Biochemist: This site on the putative RNase AF_0947 from Archaeoglobus fulgidus mixes acidic side chains with leucines, valines and a few basic residues. How does a minibinder cover the greasy parts without stranding charges away from water?

The target is: MRRRRYLEKLEWVEREINFATEHAMSDEVRKRAVLYSIMTAVEVVMDIVAMLVKDLGKQVEDDYTNISKLLEECVIEESEAELLRRYNGLRNAIAHHYNHLDLSKVERALTQLDELYEVAVKLVKTADKLAG

The starting binder is: SGAYYANPEARDVVRELLRRKRRAQRDLLRILMGSDASPAGIRAQLRRRYDAARDEARDYLEREARGLSPEARRVARRSFNEFFNTVARMFLN

Predicted complex (target, then binder):
């Protein structure tokens, strides 16, 4: 049951990443759809992070604290923690600073979404290992 | 890993290869987490699924590469190798 929930979330991340990388930001409608998909993908990855923090027997807190807990537990490396923090920052920028959003930074983030997916895969694989 | 944006001509091919890579990773995770087979049986299932996914992606690449310039073809081929070697390292070792 818990494994199934992890896999369902990973599939959701995959769908949102596929959508975000498949479509051009050629007009306002497509731009908003792509940005929403990036934001949703990151939110679901943060859900996976929180689930794993709980499965490690740790207190679930805010997203940045949860990332730090996975780093402290050696579940992720420093570079992976930095990537997760960078994407969480992008999610916040999309949600709260839309009018000042630098689209060139978004375009660069689009090129790294596969790295975000690889971290999500690693987290789900770790969750499986914990369940034995 | 940034090959998608290094060559605009190869962009669509690399994007599809990435889609196929992500699907392969999810399918392999599903086997790893859902199979009740022995450890050896799980390893065999992972190998079969990986080989099938890699071969299908290679067939896609070979079809699309015919229409690419030599440089775009090199980018697409390098991307394919990098992506599927990453999957293999994660699941077959």
């Amino acid at each position: 049951m818990r494994r199934r929930r992890y896999l369902e979330k990973l599939e959701w991340v995959e769908r949102e990443i596929n959508f975000a990388t498949e479509h051009a930001m050629s007009d306002e409608v497509r731009k908003r759809a792509v940005l929403y998909s990036i934001m949703t993908a990151v939110e679901v990855v943060m859900d996976i992070v929180a689930m794993l923090v709980k499965d490690l027997g740790k207190q679930v807190e805010d997203d940045y604290t949860n990332i730090s807990k996975l780093l402290e537990e050696c579940v992720i490396e420093e570079s992976e923690a930095e990537l997760l923090r960078r994407y969480n920052g992008l999610r916040n920028a999309i949600a709260h600073h839309y009018n000042h959003l630098d689209l060139s930074k978004v375009e660069r983030a689009l090129t790294q979404l596969d790295e975000l997916y690889e971290v999500a895969v690693k987290l789900v694989k770790t969750a499986d290992k914990l369940a034995g | 890993s940034g090959a998608y944006y290094a060559n605009p001509e190869a962009r669509d091919v690399v994007r599809e290869l990435l889609r196929r890579k992500r699907r392969a990773q999810r399918d392999l995770l599903r086997i790893l987490m859902g199979s009740d087979a022995s450890p050896a049986g799980i390893r065999a299932q992972l190998r079969r699924r990986y080989d099938a996914a890699r071969d299908e992606a290679r067939d896609y690449l070979e079809r699309e590469a015919r229409g690419l310039s030599p440089e775009a073809r090199r980018v697409a081929r390098r991307s394919f190798n990098e992506f599927f070697n990453t999957v293999a390292r994660m699941f077959l070792n």

Structural biologist: It lays its second helix across the target's helices, with its N-terminus and fourth helix alongside. All structures and binding outcomes here are computed, not measured.

Biochemist: In the first trial, does R19Y+R26Y hurt or help binding?

Structural biologist: The prediction is that it probably hurts. In binder helix 2, R19 and R26 lose salt bridges to target E22 and E14. Y19 hydrogen-bonds to the backbone of target N18, while Y26 lies against target L7, L10 and E11. Rings may suit this acidic stretch less well, but neither mutation is isolated. The starting binder remains the working design.

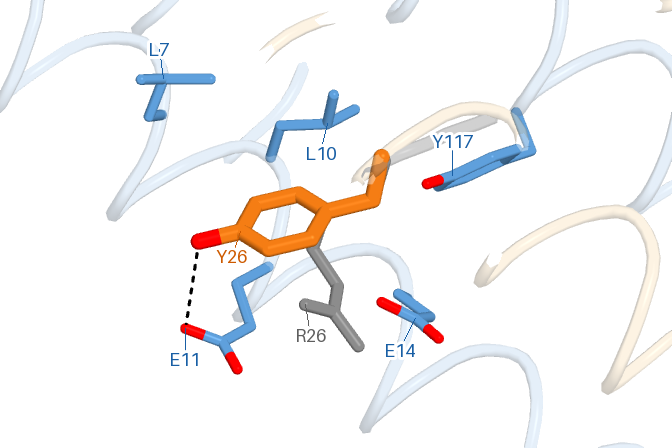
R26Y beside target L7, L10, E11 and E14, with the old side chain gray, the new one orange and target residues blue. Only one of the repeated predictions is pictured each time, with dashes for its possible hydrogen bonds; only those that persist from model to model count as bonds in the text.

Biochemist: Does G2S+R30K give the target a stronger partner?

Structural biologist: Yes, a stronger predicted partner. Binder R30 only grazes target L7 and E11, whereas K30 settles against L7. Binder position 2 makes no lasting contact either way, so lysine's fit is a plausible but unproven cause. Both mutations are kept.

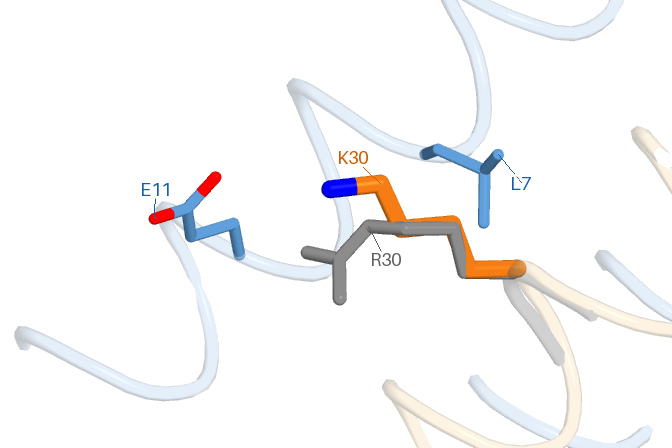
R30K beside target L7 and E11.

Biochemist: Y5L+R15Q+M33F would impair recognition. True?

Structural biologist: True, predicted recognition is severely impaired. Yet binder positions 5 and 15 still meet target T111 and T21, and F33 retains methionine's neighbors, target R3, L7, V124 and D128. Binder R26 and L32 lose some packing, but that hardly explains so large a drop. The set is discarded.

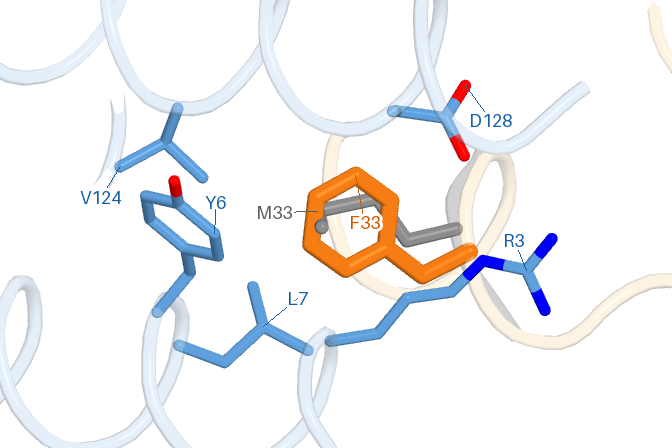
M33F among target R3, Y6, L7, V124 and D128.

Biochemist: Does Y5L+R23A+S79G hurt or help?

Structural biologist: It helps predicted binding. Binder L5 touches target T111 as tyrosine does, position 23 still only brushes target E14, and position 79 in helix 4 has no stable contact. The benefit may be indirect, since binder S1 gains hydrogen bonds to target T111 and E115, and binder S2 now rests on T111. All three join the working design.

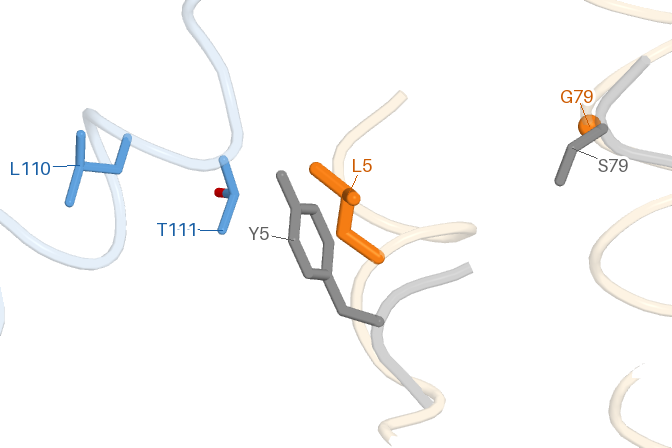
Y5L+S79G with target L110 and T111.

Biochemist: Does R15Q+M33F make a stronger partner on this background?

Structural biologist: No, an equivalent one in the prediction. Binder Q15 rests on target T21, F33 keeps the same neighbors, and binder L32 loses target K125. These mutations also belong to the earlier, damaging set, so their effect appears to depend on context. Neither is kept.

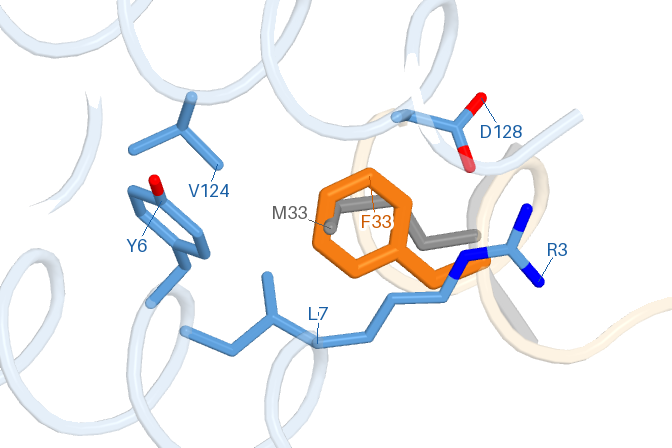
M33F with target R3, Y6, L7, V124 and D128.

Biochemist: S1H+S2T would impair recognition. True?

Structural biologist: Not true; modelled recognition stays steady. At the binder's N-terminus, H1 trades serine's hydrogen bonds with target T111 and E115 for others with D114 and E118. Binder T2 touches target Q112 as well as T111. One polar network seems to replace another, and the working design stands.

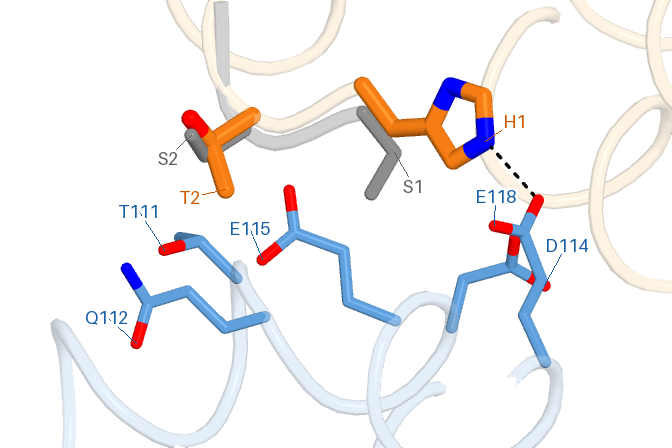
S1H+S2T beside target T111, Q112, D114, E115 and E118.

Biochemist: Say whether R22Q+K30N hurts or helps.

Structural biologist: It hurts predicted binding badly. Binder R22 normally lies against target I17 and Y117, hydrogen-bonds to N18 and pairs with D114, while binder K30 now pairs with target E11. Shorter, neutral amides cannot form those salt bridges, which may explain the loss. The variant cannot be placed reliably, so its contacts are unknown, and it is dropped.

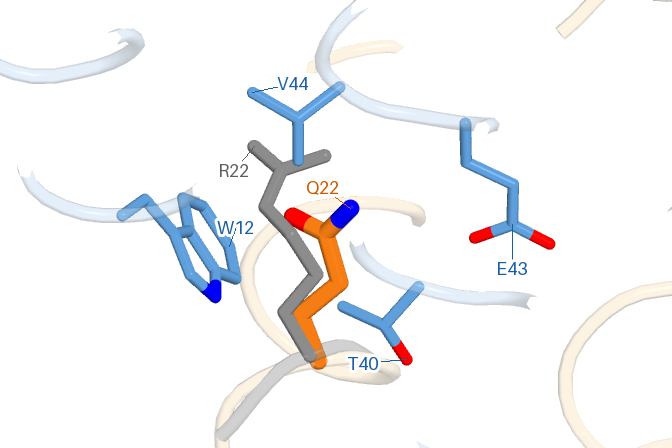
R22Q, with the old binder overlaid on the new pose, near target W12, T40, E43 and V44.

Biochemist: Does Q25L+T86S give the target a stronger partner?

Structural biologist: Yes, it is predicted to. In the middle of binder helix 2, L25 meets target Y117 and V121 just as glutamine does, but hydrocarbon plausibly suits that nonpolar patch better than an amide. In binder helix 4, S86 hydrogen-bonds to target E118, which threonine scarcely reaches. Binder L29 also gains target L7. Either mutation could be responsible, and both are carried forward.

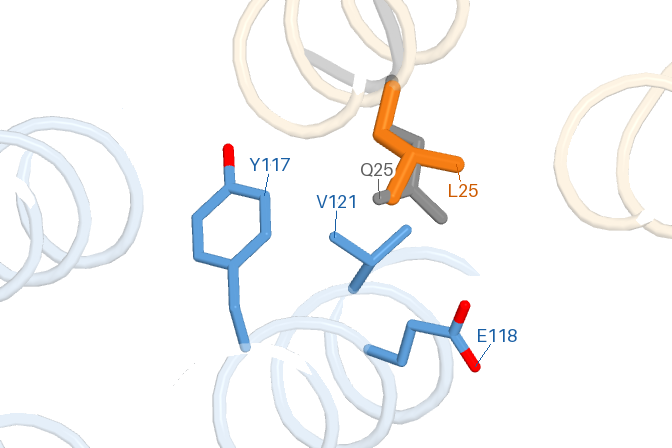
Q25L beside target Y117, E118 and V121.

Biochemist: K21R+M33T would impair recognition. True?

Structural biologist: Not true; computed recognition holds steady. Binder R21 keeps the salt bridge to target E118 but loses the one to D114. Binder T33 retains target R3 and D128 while giving up L7 and V124. New contacts from binder R22 and M90 may compensate. Neither mutation is adopted.

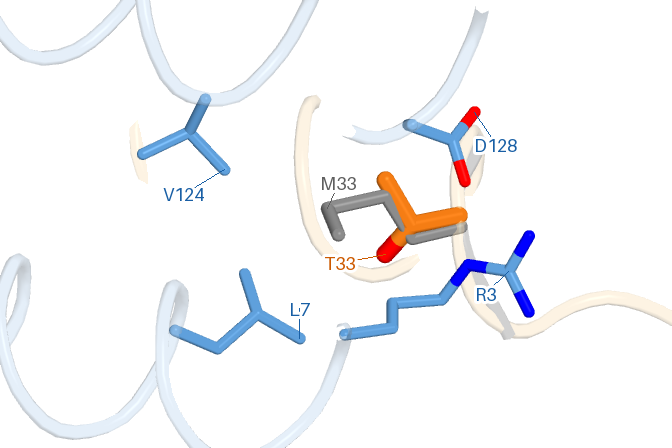
M33T among target R3, L7, V124 and D128.

Biochemist: Does L5Q+R19Y hurt or help?

Structural biologist: It hurts greatly in the prediction, and the binder sits differently. Binder position 5 leaves target T111 to hydrogen-bond with D63, and position 19 moves from target N18 to W12. R19Y has now appeared in two unfavorable trials, though never alone. The pair is rejected.

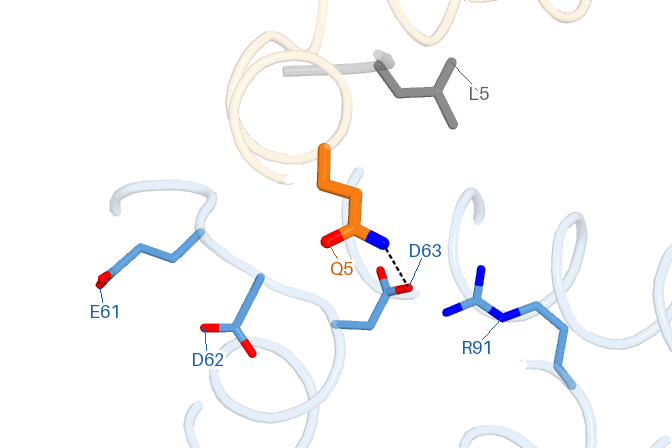
L5Q, with the old binder overlaid on the new pose, near target E61, D62, D63 and R91.

Biochemist: Is R26W+L32Y a stronger partner than the working design?

Structural biologist: No, it is predicted to be slightly weaker. Binder W26 spreads over target L7, L10 and E11 but forfeits the bridge to E14. Binder Y32 adds target D128 to its K125 contact, while binder S1 loses its hydrogen bonds to target E115. The larger rings apparently bring no net benefit, and neither is kept.

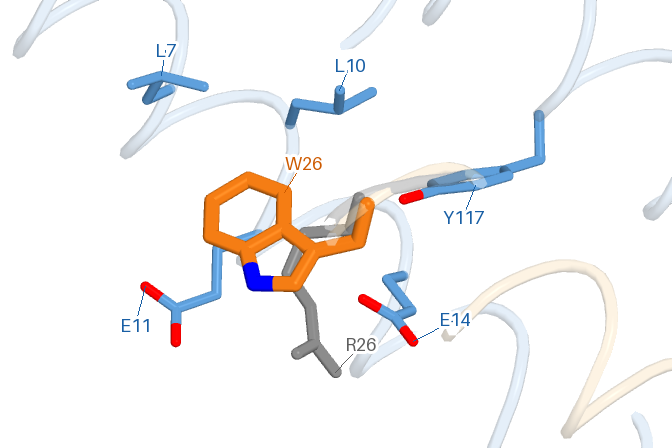
R26W beside target L7, L10, E11, E14 and Y117.

Biochemist: K21Q+K30I would impair recognition. True?

Structural biologist: True, modelled recognition falls sharply. The binder's lysines lose their bridges to target D114, E118 and E11. It adopts another pose, with Q21 lacking a stable partner and I30 against target F19. Positive charge at one or both positions probably helps align the helix, and both lysines stay.

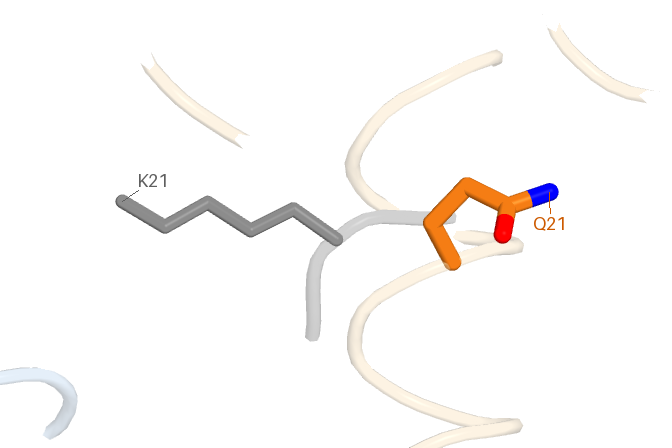
K21Q, with the old binder overlaid on the new pose and no target residue close enough to draw.

Biochemist: Does S1R+L5Y hurt or help?

Structural biologist: Neither, by prediction. Binder R1 replaces serine's hydrogen bonds with a salt bridge to target E115, and binder Y5 touches target T111 as leucine does. This edge seems to accept either arrangement, so the working design is unchanged.

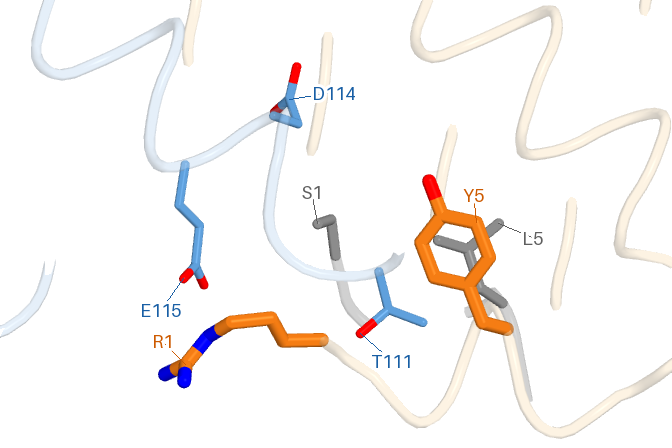
S1R+L5Y beside target T111, D114 and E115.

Biochemist: Does R26L+L32E make a stronger partner?

Structural biologist: No, an equivalent one as computed. Binder L26 gives up the bridge to target E14 and lies against L10 and E11. Binder E32 turns packing against target K125 into a salt bridge, but approaches the like-charged D128. Gains and losses may cancel, and the E14 bridge looks dispensable here. Neither mutation is retained.

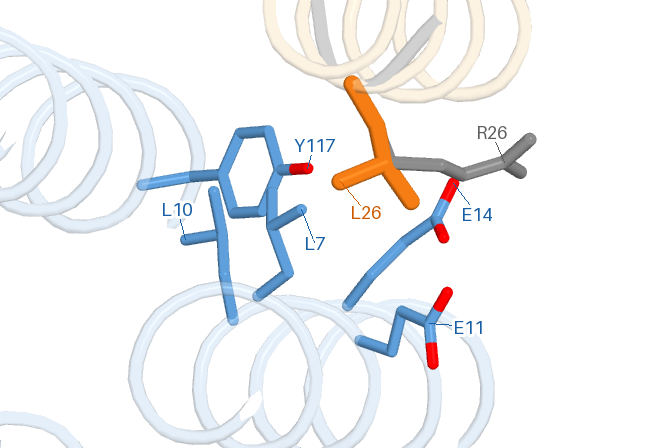
R26L beside target L7, L10, E11, E14 and Y117.

Biochemist: S1R+S2H would impair recognition. True?

Structural biologist: True, though the predicted loss is slight. Binder R1 again swaps hydrogen bonds for a bridge to target E115, while binder H2 extends from target T111 to Q112 and E115. These contacts do not explain the decline. Both serines stay.

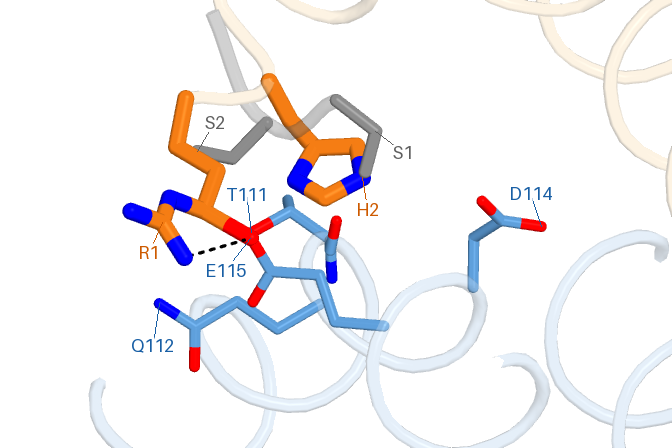
S1R+S2H beside target T111, Q112, D114 and E115.

Biochemist: Does R19T+R22H+K30F hurt or help?

Structural biologist: It hurts predicted binding severely, and no trustworthy placement emerges. The set removes binder side chains that contact target N18 and form salt bridges with D114 and E11. Histidine is shorter than arginine and mostly neutral, and the other replacements are uncharged, so lost charge pairing is again a reasonable inference. None is kept.

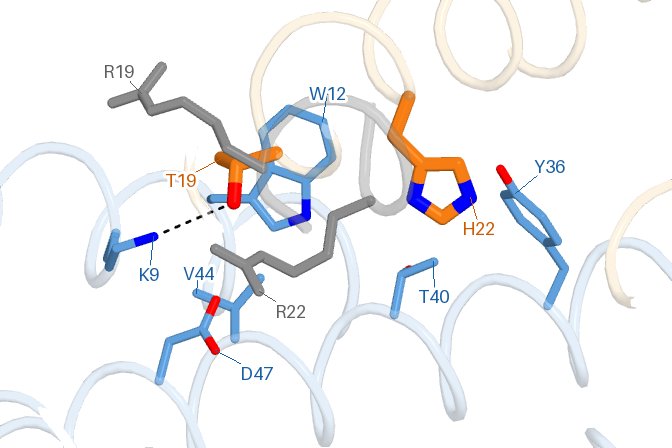
R19T+R22H, with the old binder overlaid on the new pose, near target K9, W12, Y36, T40, V44 and D47.

Biochemist: Does S2N+K30R+M90E give the target a stronger partner?

Structural biologist: No, the expected binding is about the same. Binder N2 hydrogen-bonds to the backbone of target T111, and binder R30 keeps the bridge to target E11 but loses L7. In binder helix 4, E90 exchanges packing against target V121 and K122 for a bridge to K125. Binder S1 loses its hydrogen bonds, perhaps offsetting the gains. The set is not adopted.

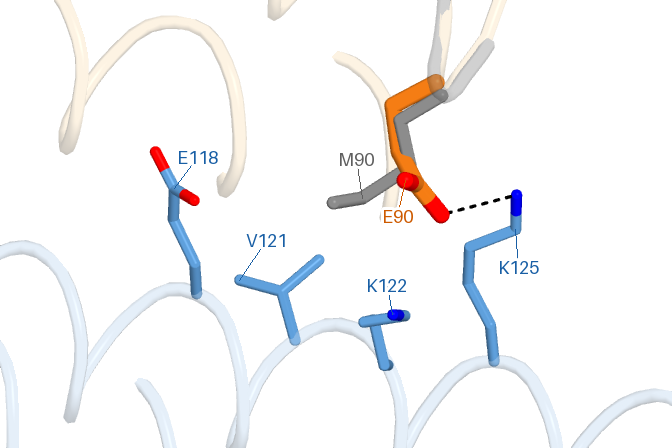
M90E beside target E118, V121, K122 and K125.

Biochemist: Which design is best overall?

Structural biologist: The one carrying G2S+Y5L+R23A+Q25L+R30K+S79G+T86S. It is predicted to bind far better than the start, with a confidently modelled interface.

Its sequence is: SSAYLANPEARDVVRELLRRKRAALRDLLKILMGSDASPAGIRAQLRRRYDAARDEARDYLEREARGLSPEARRVARRGFNEFFNSVARMFLN

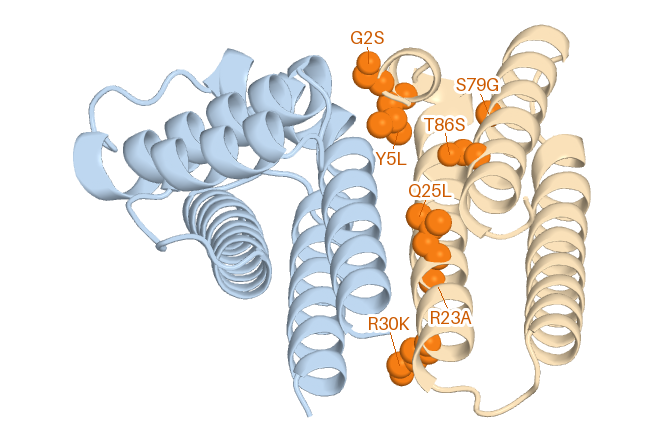
The final complex, with the target pale blue, the binder pale orange and side chains that differ from the start as orange spheres.

Biochemist: So what does this target want from a binder?

Structural biologist: The predictions favor a helix combining long cationic side chains with aliphatic ones. Binder K21, R22 and K30 pair with target D114, E118 and E11, while binder L25, L29 and M33 cover target Y117, V121, V124 and L7. From binder helix 4, M90 and F91 add packing against target V121, and S86 hydrogen-bonds to target E118. Small polar residues suit the binder's N-terminus, near target T111 and E115, although that end tolerates some substitution, as do binder positions 32, 33 and 90.

The predictions argue most strongly against neutralizing binder position 30 together with 21 or 22. They also disfavor the combinations placing aromatic rings at 19 or 26, especially L5Q+R19Y. Since every trial combines mutations, each position's individual role remains an inference.